Q: The target is a bacterial hydrolase, or possibly one domain of it, with this sequence: MKPKKYKMTCPCCGYICRSDSPKGHFNTCEICFWEDDPIQSEDPNYSGGANDISLKDAQRNFNLFGACNKEFLKFVRPVNELDIRDPEWNYFKD

The starting binder is a nanobody, numbered sequentially along its chain: QVQLAESGGGLVQAGGSLRLSCAASGRTDDLVRIGWFRQAPGKERDFVAGILLDTGNKYYADSVKGRFTITRDNYKNTLYLQMDSLKPEDTAVYYCKGRRYLGEDGSIYDVWGQGTLVTVSS

Backbone model:
Amino acid sequence: MKPKKYKMTCPCCGYICRSDSPKGHFNTCEICFWEDDPIQSEDPNYSGGANDISLKDAQRNFNLFGACNKEFLKFVRPVNELDIRDPEWNYFKD
Amino acid sequence: QVQLAESGGGLVQAGGSLRLSCAASGRTDDLVRIGWFRQAPGKERDFVAGILLDTGNKYYADSVKGRFTITRDNYKNTLYLQMDSLKPEDTAVYYCKGRRYLGEDGSIYDVWGQGTLVTVSS
Repeated sequence: MKPKKYKMTCPCCGYICRSDSPKGHFNTCEICFWEDDPIQSEDPNYSGGANDISLKDAQRNFNLFGACNKEFLKFVRPVNELDIRDPEWNYFKD
Repeated sequence: QVQLAESGGGLVQAGGSLRLSCAASGRTDDLVRIGWFRQAPGKERDFVAGILLDTGNKYYADSVKGRFTITRDNYKNTLYLQMDSLKPEDTAVYYCKGRRYLGEDGSIYDVWGQGTLVTVSS
């Protein structure tokens, strides 16, 4: 069963995916494996949420090796030509 | 497919303890992570604690560190949340969630349980 109810931009990798729940409900991104924790989205430096690392660090990790955290490398999938990156999404800098 | 069932909720006085259980059934070999979340009345669902099944690494929200402990029964496919030094702000419906990697159709999806109510009276 694969419900496709919502189009959601992953806060970590910026790619648009479909989800059975709205933004901020801990959906797992299939590209980078980020879990959409609303506290971590609101405070990108906060590391005490669902993802064990901050959103800022996860974005850096995705840019470096294609996953929000290296422990998920065996589960993620590469970006392909059908994936759409949200043009309004922004990468956090220091 | 995987199913998660929470139990162990109830009414407890502040300072007290409860142990929640999350029983996993069905095709559990594909679970990557199991976690506890909670939703207080009128609030968004928050992360509480989780475990990465591959490594056994445990993660806790700052609000529960030192008070809550996750444990896993390797033989019963059951995750426990031991909740000590409970406070009224811990009152919430507690949910178990599994993050599943499903290789057979190449998709990933999350599985939620139905929830168990914890009420902490002052």

All structures and binding outcomes here are computed, and none has been checked by experiment.

What does Y101L, in the binder's CDR3, do in the first trial?

A: Predicted affinity stays about level. Leucine rests against the target's Phe75 as Tyr101 does, suggesting that this contact needs no aromatic ring. Elsewhere, binder Asn57 gains a hydrogen bond to target Glu71, while binder Asp110 loses its bonds to target Thr28. The starting design remains the running best.

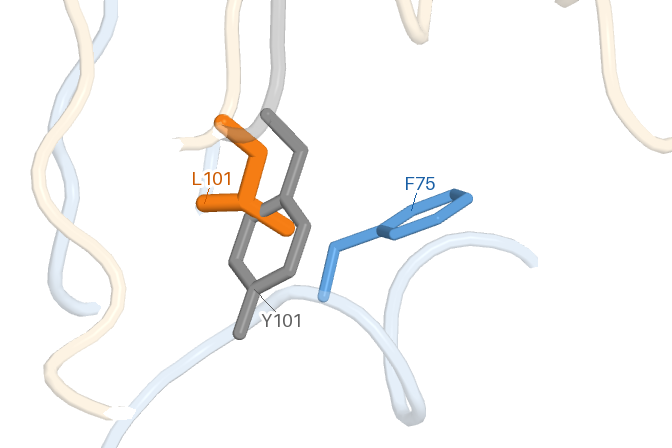
Y101L beside target Phe75, with the old side chain in gray, the new one in orange and target residues in blue. Each close-up shows one of several predicted models, with close polar atoms joined by dashes; the description keeps to bonds found in a majority of the models.

Q: What about R33D in CDR1 together with I108V in CDR3?

A: The pair is predicted to diminish binding sharply and is dropped. Binder Arg33 normally forms a salt bridge with target Glu35 and a hydrogen bond to the backbone of Ala50, while binder Ile108 lies against the target's Glu30 and Phe33. The variant has no reliable placement on the target. Aspartate could repel Glu35, but the mutations' effects cannot be separated.

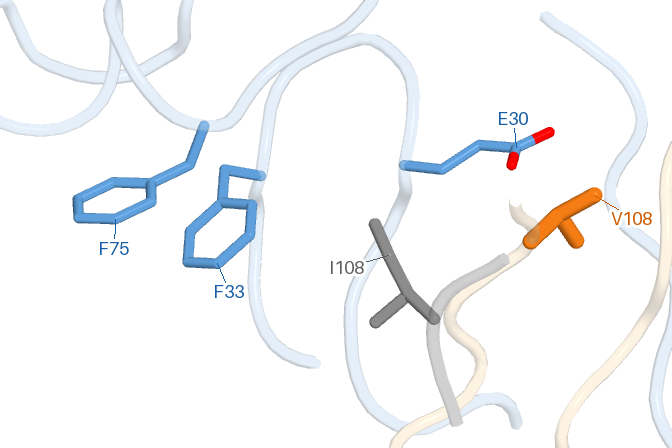
I108V with target Glu30, Phe33 and Phe75.

Q: And I108R alone?

A: Predicted affinity falls steeply, so Ile108 stays. Arginine might seem a natural partner for the target's Glu30, yet no convincing complex emerges. A long, charged side chain may be a poor substitute for isoleucine's nonpolar surface against target Phe33.

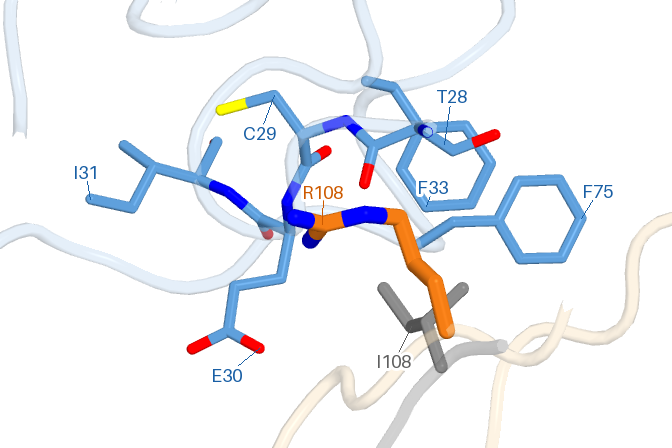
I108R overlaid on the earlier pose, with target residues including Glu30 and Phe33.

Q: How does R33V fare with K97G in CDR3?

A: Together they are predicted to diminish binding greatly, and neither is kept. Binder Lys97 shares target Glu35 with Arg33 and also hydrogen-bonds to the backbone of target Phe26. Valine and glycine can make neither salt bridge, which plausibly explains why the binder finds no dependable pose.

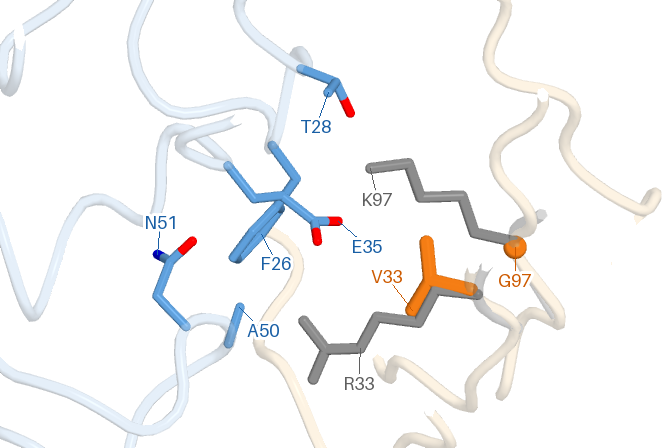
R33V and K97G overlaid on the earlier pose, near target Phe26, Glu35 and Ala50.

Q: What happens with V32W in CDR1?

A: Predicted affinity falls, and Val32 is retained. Valine touches the target's Phe75, and tryptophan extends that contact to Phe33 and Phe72. However, binder Arg99 loses touch with target Phe33, Tyr101 with Phe75, and Tyr59 with Glu71. The bulky ring appears to gain its contacts at its neighbors' expense.

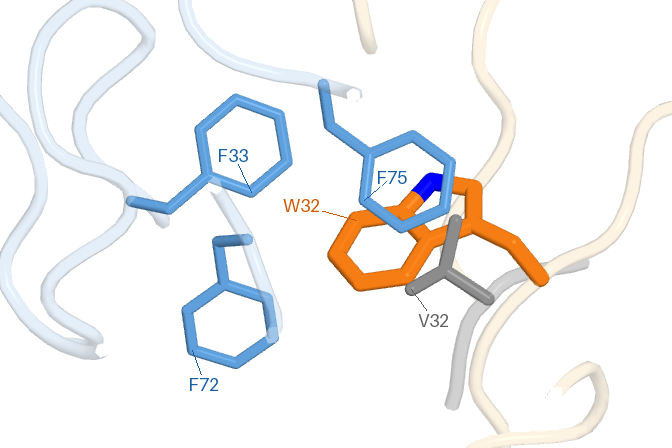
V32W among target Phe33, Phe72 and Phe75.

Q: What does L52I do in CDR2?

A: It is predicted to boost binding and becomes the running best. Both side chains sit against the target's Glu71 and Phe72, so the difference shows up nearby. Binder Val32 and Arg33 now touch Phe72, and Arg33 adds a hydrogen bond to the backbone of target Phe33, though binder Tyr59 loses its bond to Glu71. Isoleucine branches closer to the backbone, which may let CDR1 settle more snugly.

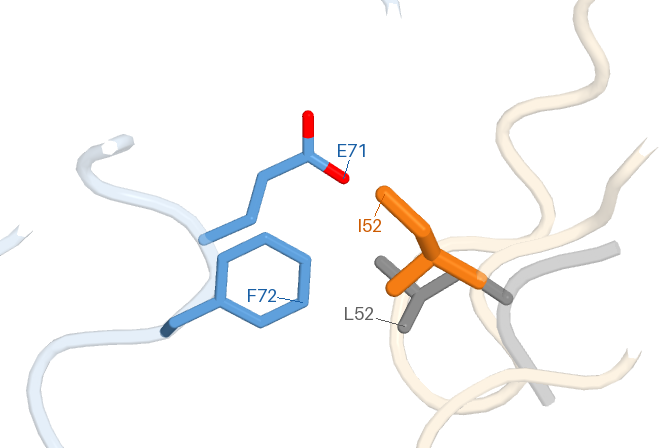
L52I against target Glu71 and Phe72.

Q: On that design, what comes of Y59L in CDR2 with Y101I?

A: Predicted affinity falls a long way, and both are discarded. In the running best, Tyr59 lies against the target's Ala50 and Asp52 and hydrogen-bonds to the Ala50 backbone; leucine keeps only the Asp52 contact. Ile101 touches target Phe33 as well as Phe75, but the contacts that binder Val32 and Arg33 gained with L52I disappear.

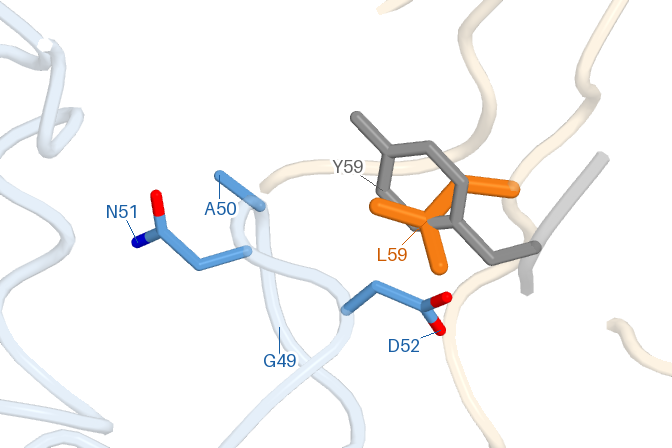
Y59L beside the target loop from Gly49 to Asp52.

Q: And Y59L by itself?

A: This too is predicted to diminish binding sharply, so Y59L alone suffices for a large loss, and Tyr59 stays. Leucine again touches only target Asp52, probably because it lacks the reach and hydroxyl needed to engage Ala50. Binder Arg33 also loses its bond to the target's Phe33 backbone, and binder Thr55 lets go of Glu71.

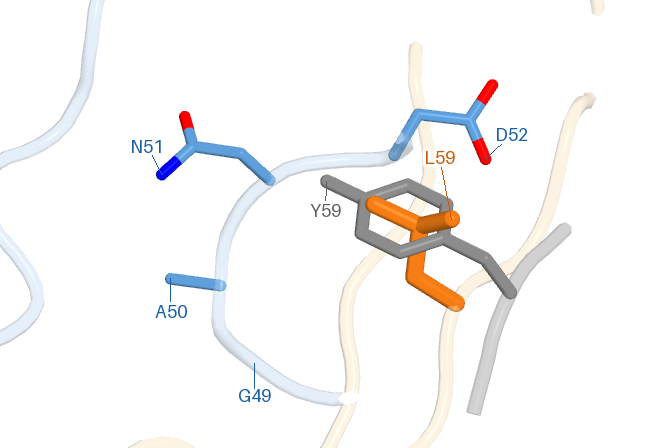
Y59L with target Gly49, Ala50, Asn51 and Asp52.

Q: What is the effect of D110E in CDR3?

A: There is little change in predicted affinity, and the running best keeps Asp110. Either acid hydrogen-bonds to the side chain and backbone of target Thr28. The longer glutamate also touches Asn27, with no evident benefit.

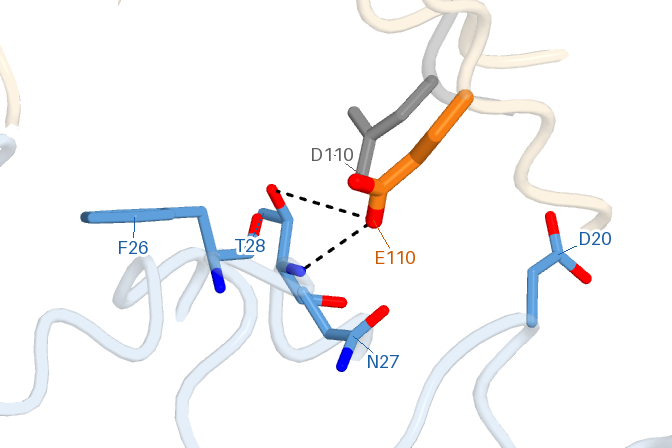
D110E near target Phe26, Asn27 and Thr28.

Q: How about K97N with R99S, both in CDR3?

A: Predicted affinity falls drastically, and the pair is set aside with no credible pose. Binder Arg99 normally hydrogen-bonds to target Thr28, lies against Thr28, Phe33 and Glu35, and joins Lys97 in forming salt bridges to Glu35. The short, neutral replacements remove both charges, a likely cause, although this trial cannot say which matters more.

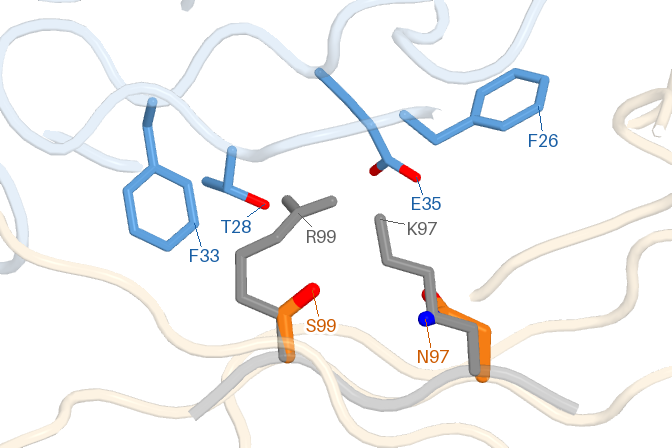
K97N and R99S overlaid on the earlier pose, with target Phe26, Thr28, Phe33 and Glu35.

Q: What does Y101D give?

A: Predicted affinity holds roughly steady, and the running best is unchanged. Even aspartate stays in contact with target Phe75, so the position seems undemanding. Binder Arg99 loses its bond to target Thr28, and Ile108 its contacts with Thr28 and Phe33, without an apparent net cost.

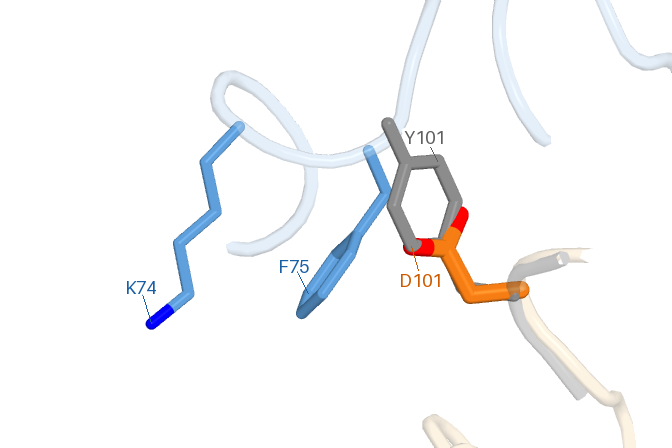
Y101D beside target Lys74 and Phe75.

Q: What happens with R33K?

A: It is predicted to leave binding much as it is, and Arg33 stays. Lysine preserves the salt bridge to target Glu35 and the bond to the Ala50 backbone, while giving up arginine's bond to the Phe33 backbone and its contact with Phe72. The preserved interactions therefore look like the important ones.

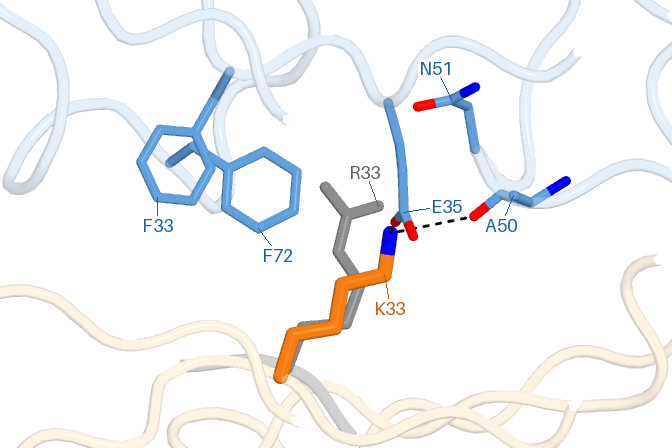
R33K with target Phe33, Glu35, Ala50 and Phe72.

Q: And R33Y?

A: Predicted affinity falls, so tyrosine is not adopted. It only grazes the target's Glu35 and Ala50, where arginine makes a salt bridge and a hydrogen bond. Binder Val32 also loses target Phe72, and a new bond from Lys97 to target Thr28 apparently cannot compensate.

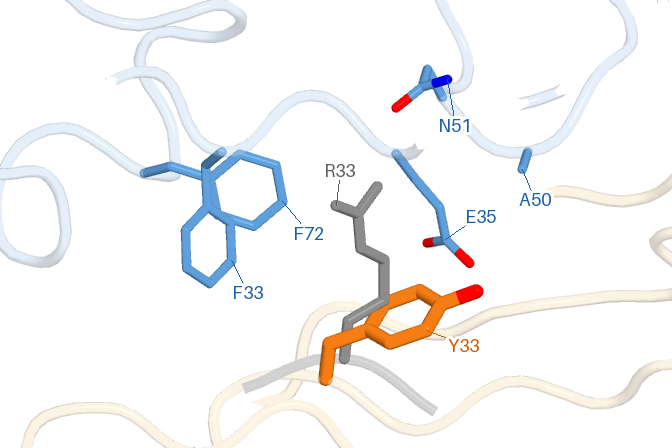
R33Y near target Glu35, Ala50 and Phe72.

Q: What about R33L?

A: This mutation is predicted to diminish binding severely and is dropped. No trustworthy pose forms, and leucine has nothing to offer the target's Glu35 carboxylate or Ala50 backbone. Taken together, the variants suggest that binder position 33 needs a long, positively charged side chain.

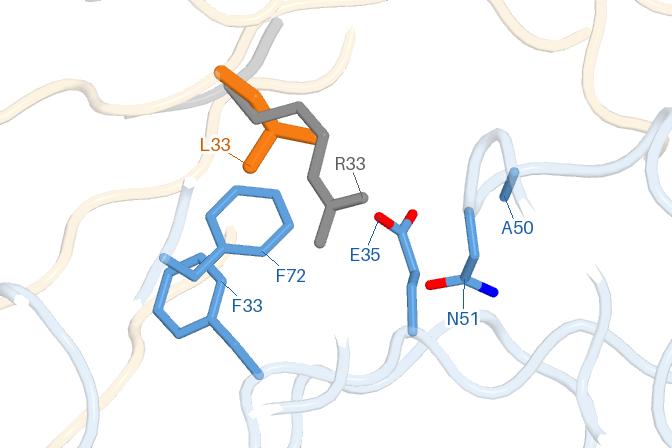
R33L overlaid on the earlier pose, near target Glu35, Ala50 and Phe72.

Q: How does K97Y do with R99L?

A: A steep fall in predicted affinity rules out the pair, and the binder's placement becomes uncertain. These side chains are larger and more hydrophobic than asparagine and serine, but they likewise cannot form the salt bridges that Lys97 and Arg99 make with target Glu35. Either mutation, or both, could be responsible.

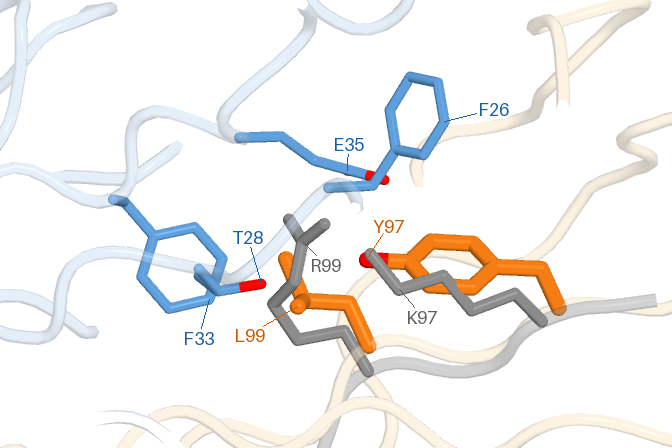
K97Y and R99L overlaid on the earlier pose, with target Phe26, Thr28, Phe33 and Glu35.

Q: What comes of T55S in CDR2 with R99T?

A: Predicted affinity rises, and both join L52I in the running best. Ser55 keeps threonine's hydrogen bond to target Glu71, with less packing. Thr99 still bonds to target Thr28 and touches Thr28 and Phe33, but leaves Glu35, so Arg99's salt bridge is dispensable in this design. Binder Arg33 now also rests against target Phe33. A smaller residue at 99 may ease crowding, though neither mutation can be credited separately.

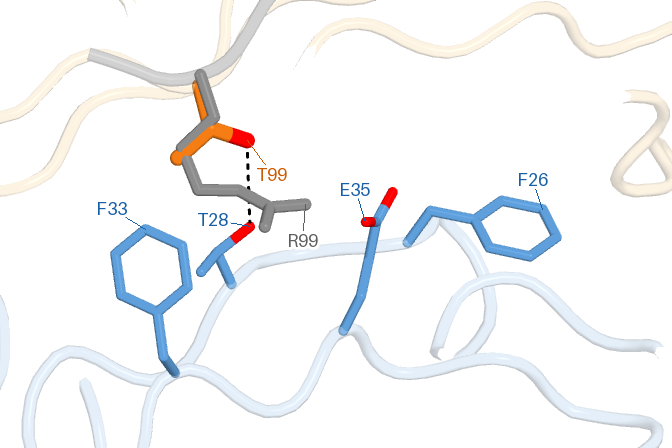
R99T with target Phe26, Thr28, Phe33 and Glu35.

Q: What does K97I do to that design?

A: It is predicted to diminish binding heavily, leaving no well-defined complex, so Lys97 stays. Isoleucine can supply neither the salt bridge to target Glu35 nor the side-chain hydrogen bond to the Phe26 backbone. Losing this lysine may also account for the earlier paired losses involving position 97.

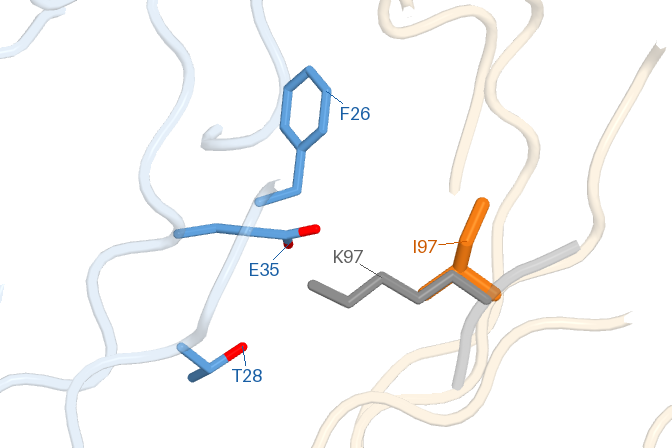
K97I overlaid on the earlier pose, near target Phe26, Thr28 and Glu35.

Q: And K97R with Y101W?

A: Predicted affinity barely moves, and neither is carried forward. Arg97 reproduces lysine's salt bridge to target Glu35 and its bond to the Phe26 backbone, consistent with a need for positive charge. Trp101 keeps the contact with target Phe75 and adds a bond to its backbone. Meanwhile, binder Arg33 gains a bond to target Thr28 but loses its Phe33 backbone bond and Phe72 contact.

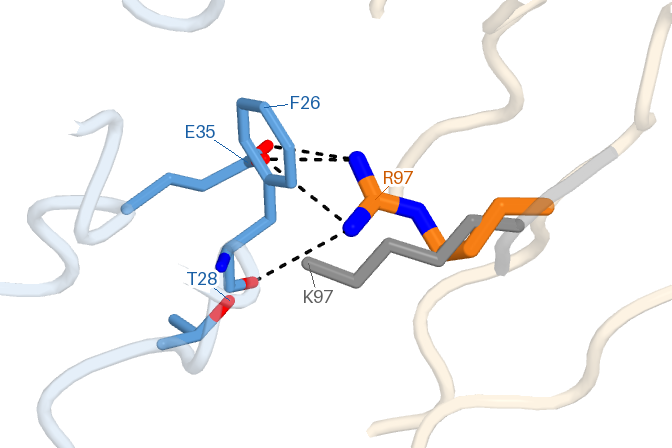
K97R with target Phe26, Thr28 and Glu35.

Q: What does D110E do on the current running best?

A: This time it is predicted to boost binding, and it is kept. Glutamate makes the same bonds to target Thr28 as aspartate. Binder Asp62 gains contact with target Tyr46, while binder Phe37, Arg45 and Thr99 lose interactions with Ala50, Phe26 and Thr28, respectively. These contacts do not explain the gain. Since D110E made little difference before T55S and R99T, its value may depend on the surrounding sequence.

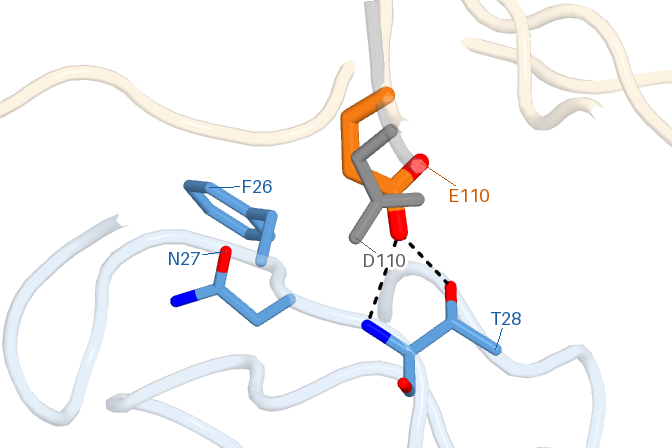
D110E beside target Phe26, Asn27 and Thr28.

Q: Which design is best overall?

A: The one carrying L52I, T55S, R99T and D110E. Its predicted affinity is far above the starting design's, and its interface is modelled with confidence. Its sequence is: QVQLAESGGGLVQAGGSLRLSCAASGRTDDLVRIGWFRQAPGKERDFVAGIILDSGNKYYADSVKGRFTITRDNYKNTLYLQMDSLKPEDTAVYYCKGTRYLGEDGSIYEVWGQGTLVTVSS

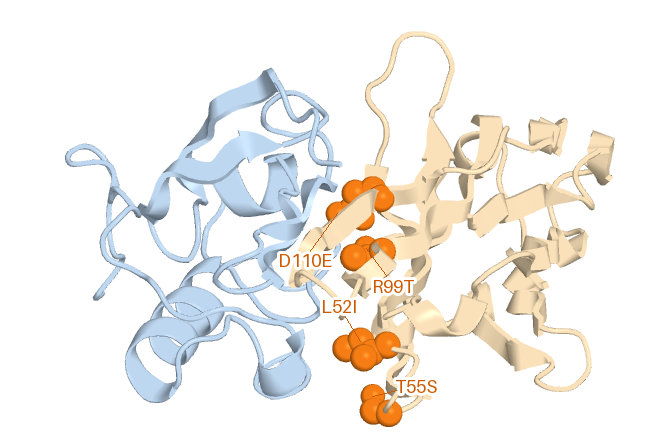
The final complex, with the target in pale blue, the binder in pale orange and side chains that differ from the start as orange spheres.

Q: What does this target want from a binder?

A: Above all, the predictions favor long, positive side chains at binder positions 33 and 97, where they can pair with target Glu35 and bond to nearby backbone. They also favor tyrosine at 59, against the target's loop from Ala50 to Asp52.

The target's Phe33, Phe72 and Phe75 seem best served by modest nonpolar residues, namely the binder's Val32, Ile52 and Ile108. Ser55 and Thr99 are favored as a pair, along with Glu110 bonding to target Thr28 in that setting. Binder Phe37 and Trp112 cover target Phe26, and binder Asp54 pairs with Lys74, though these positions are untested. Position 101 accepts varied side chains.

The predictions argue against removing the positive charge at 33 or 97, and against leucine at 59, tryptophan at 32 or arginine at 108.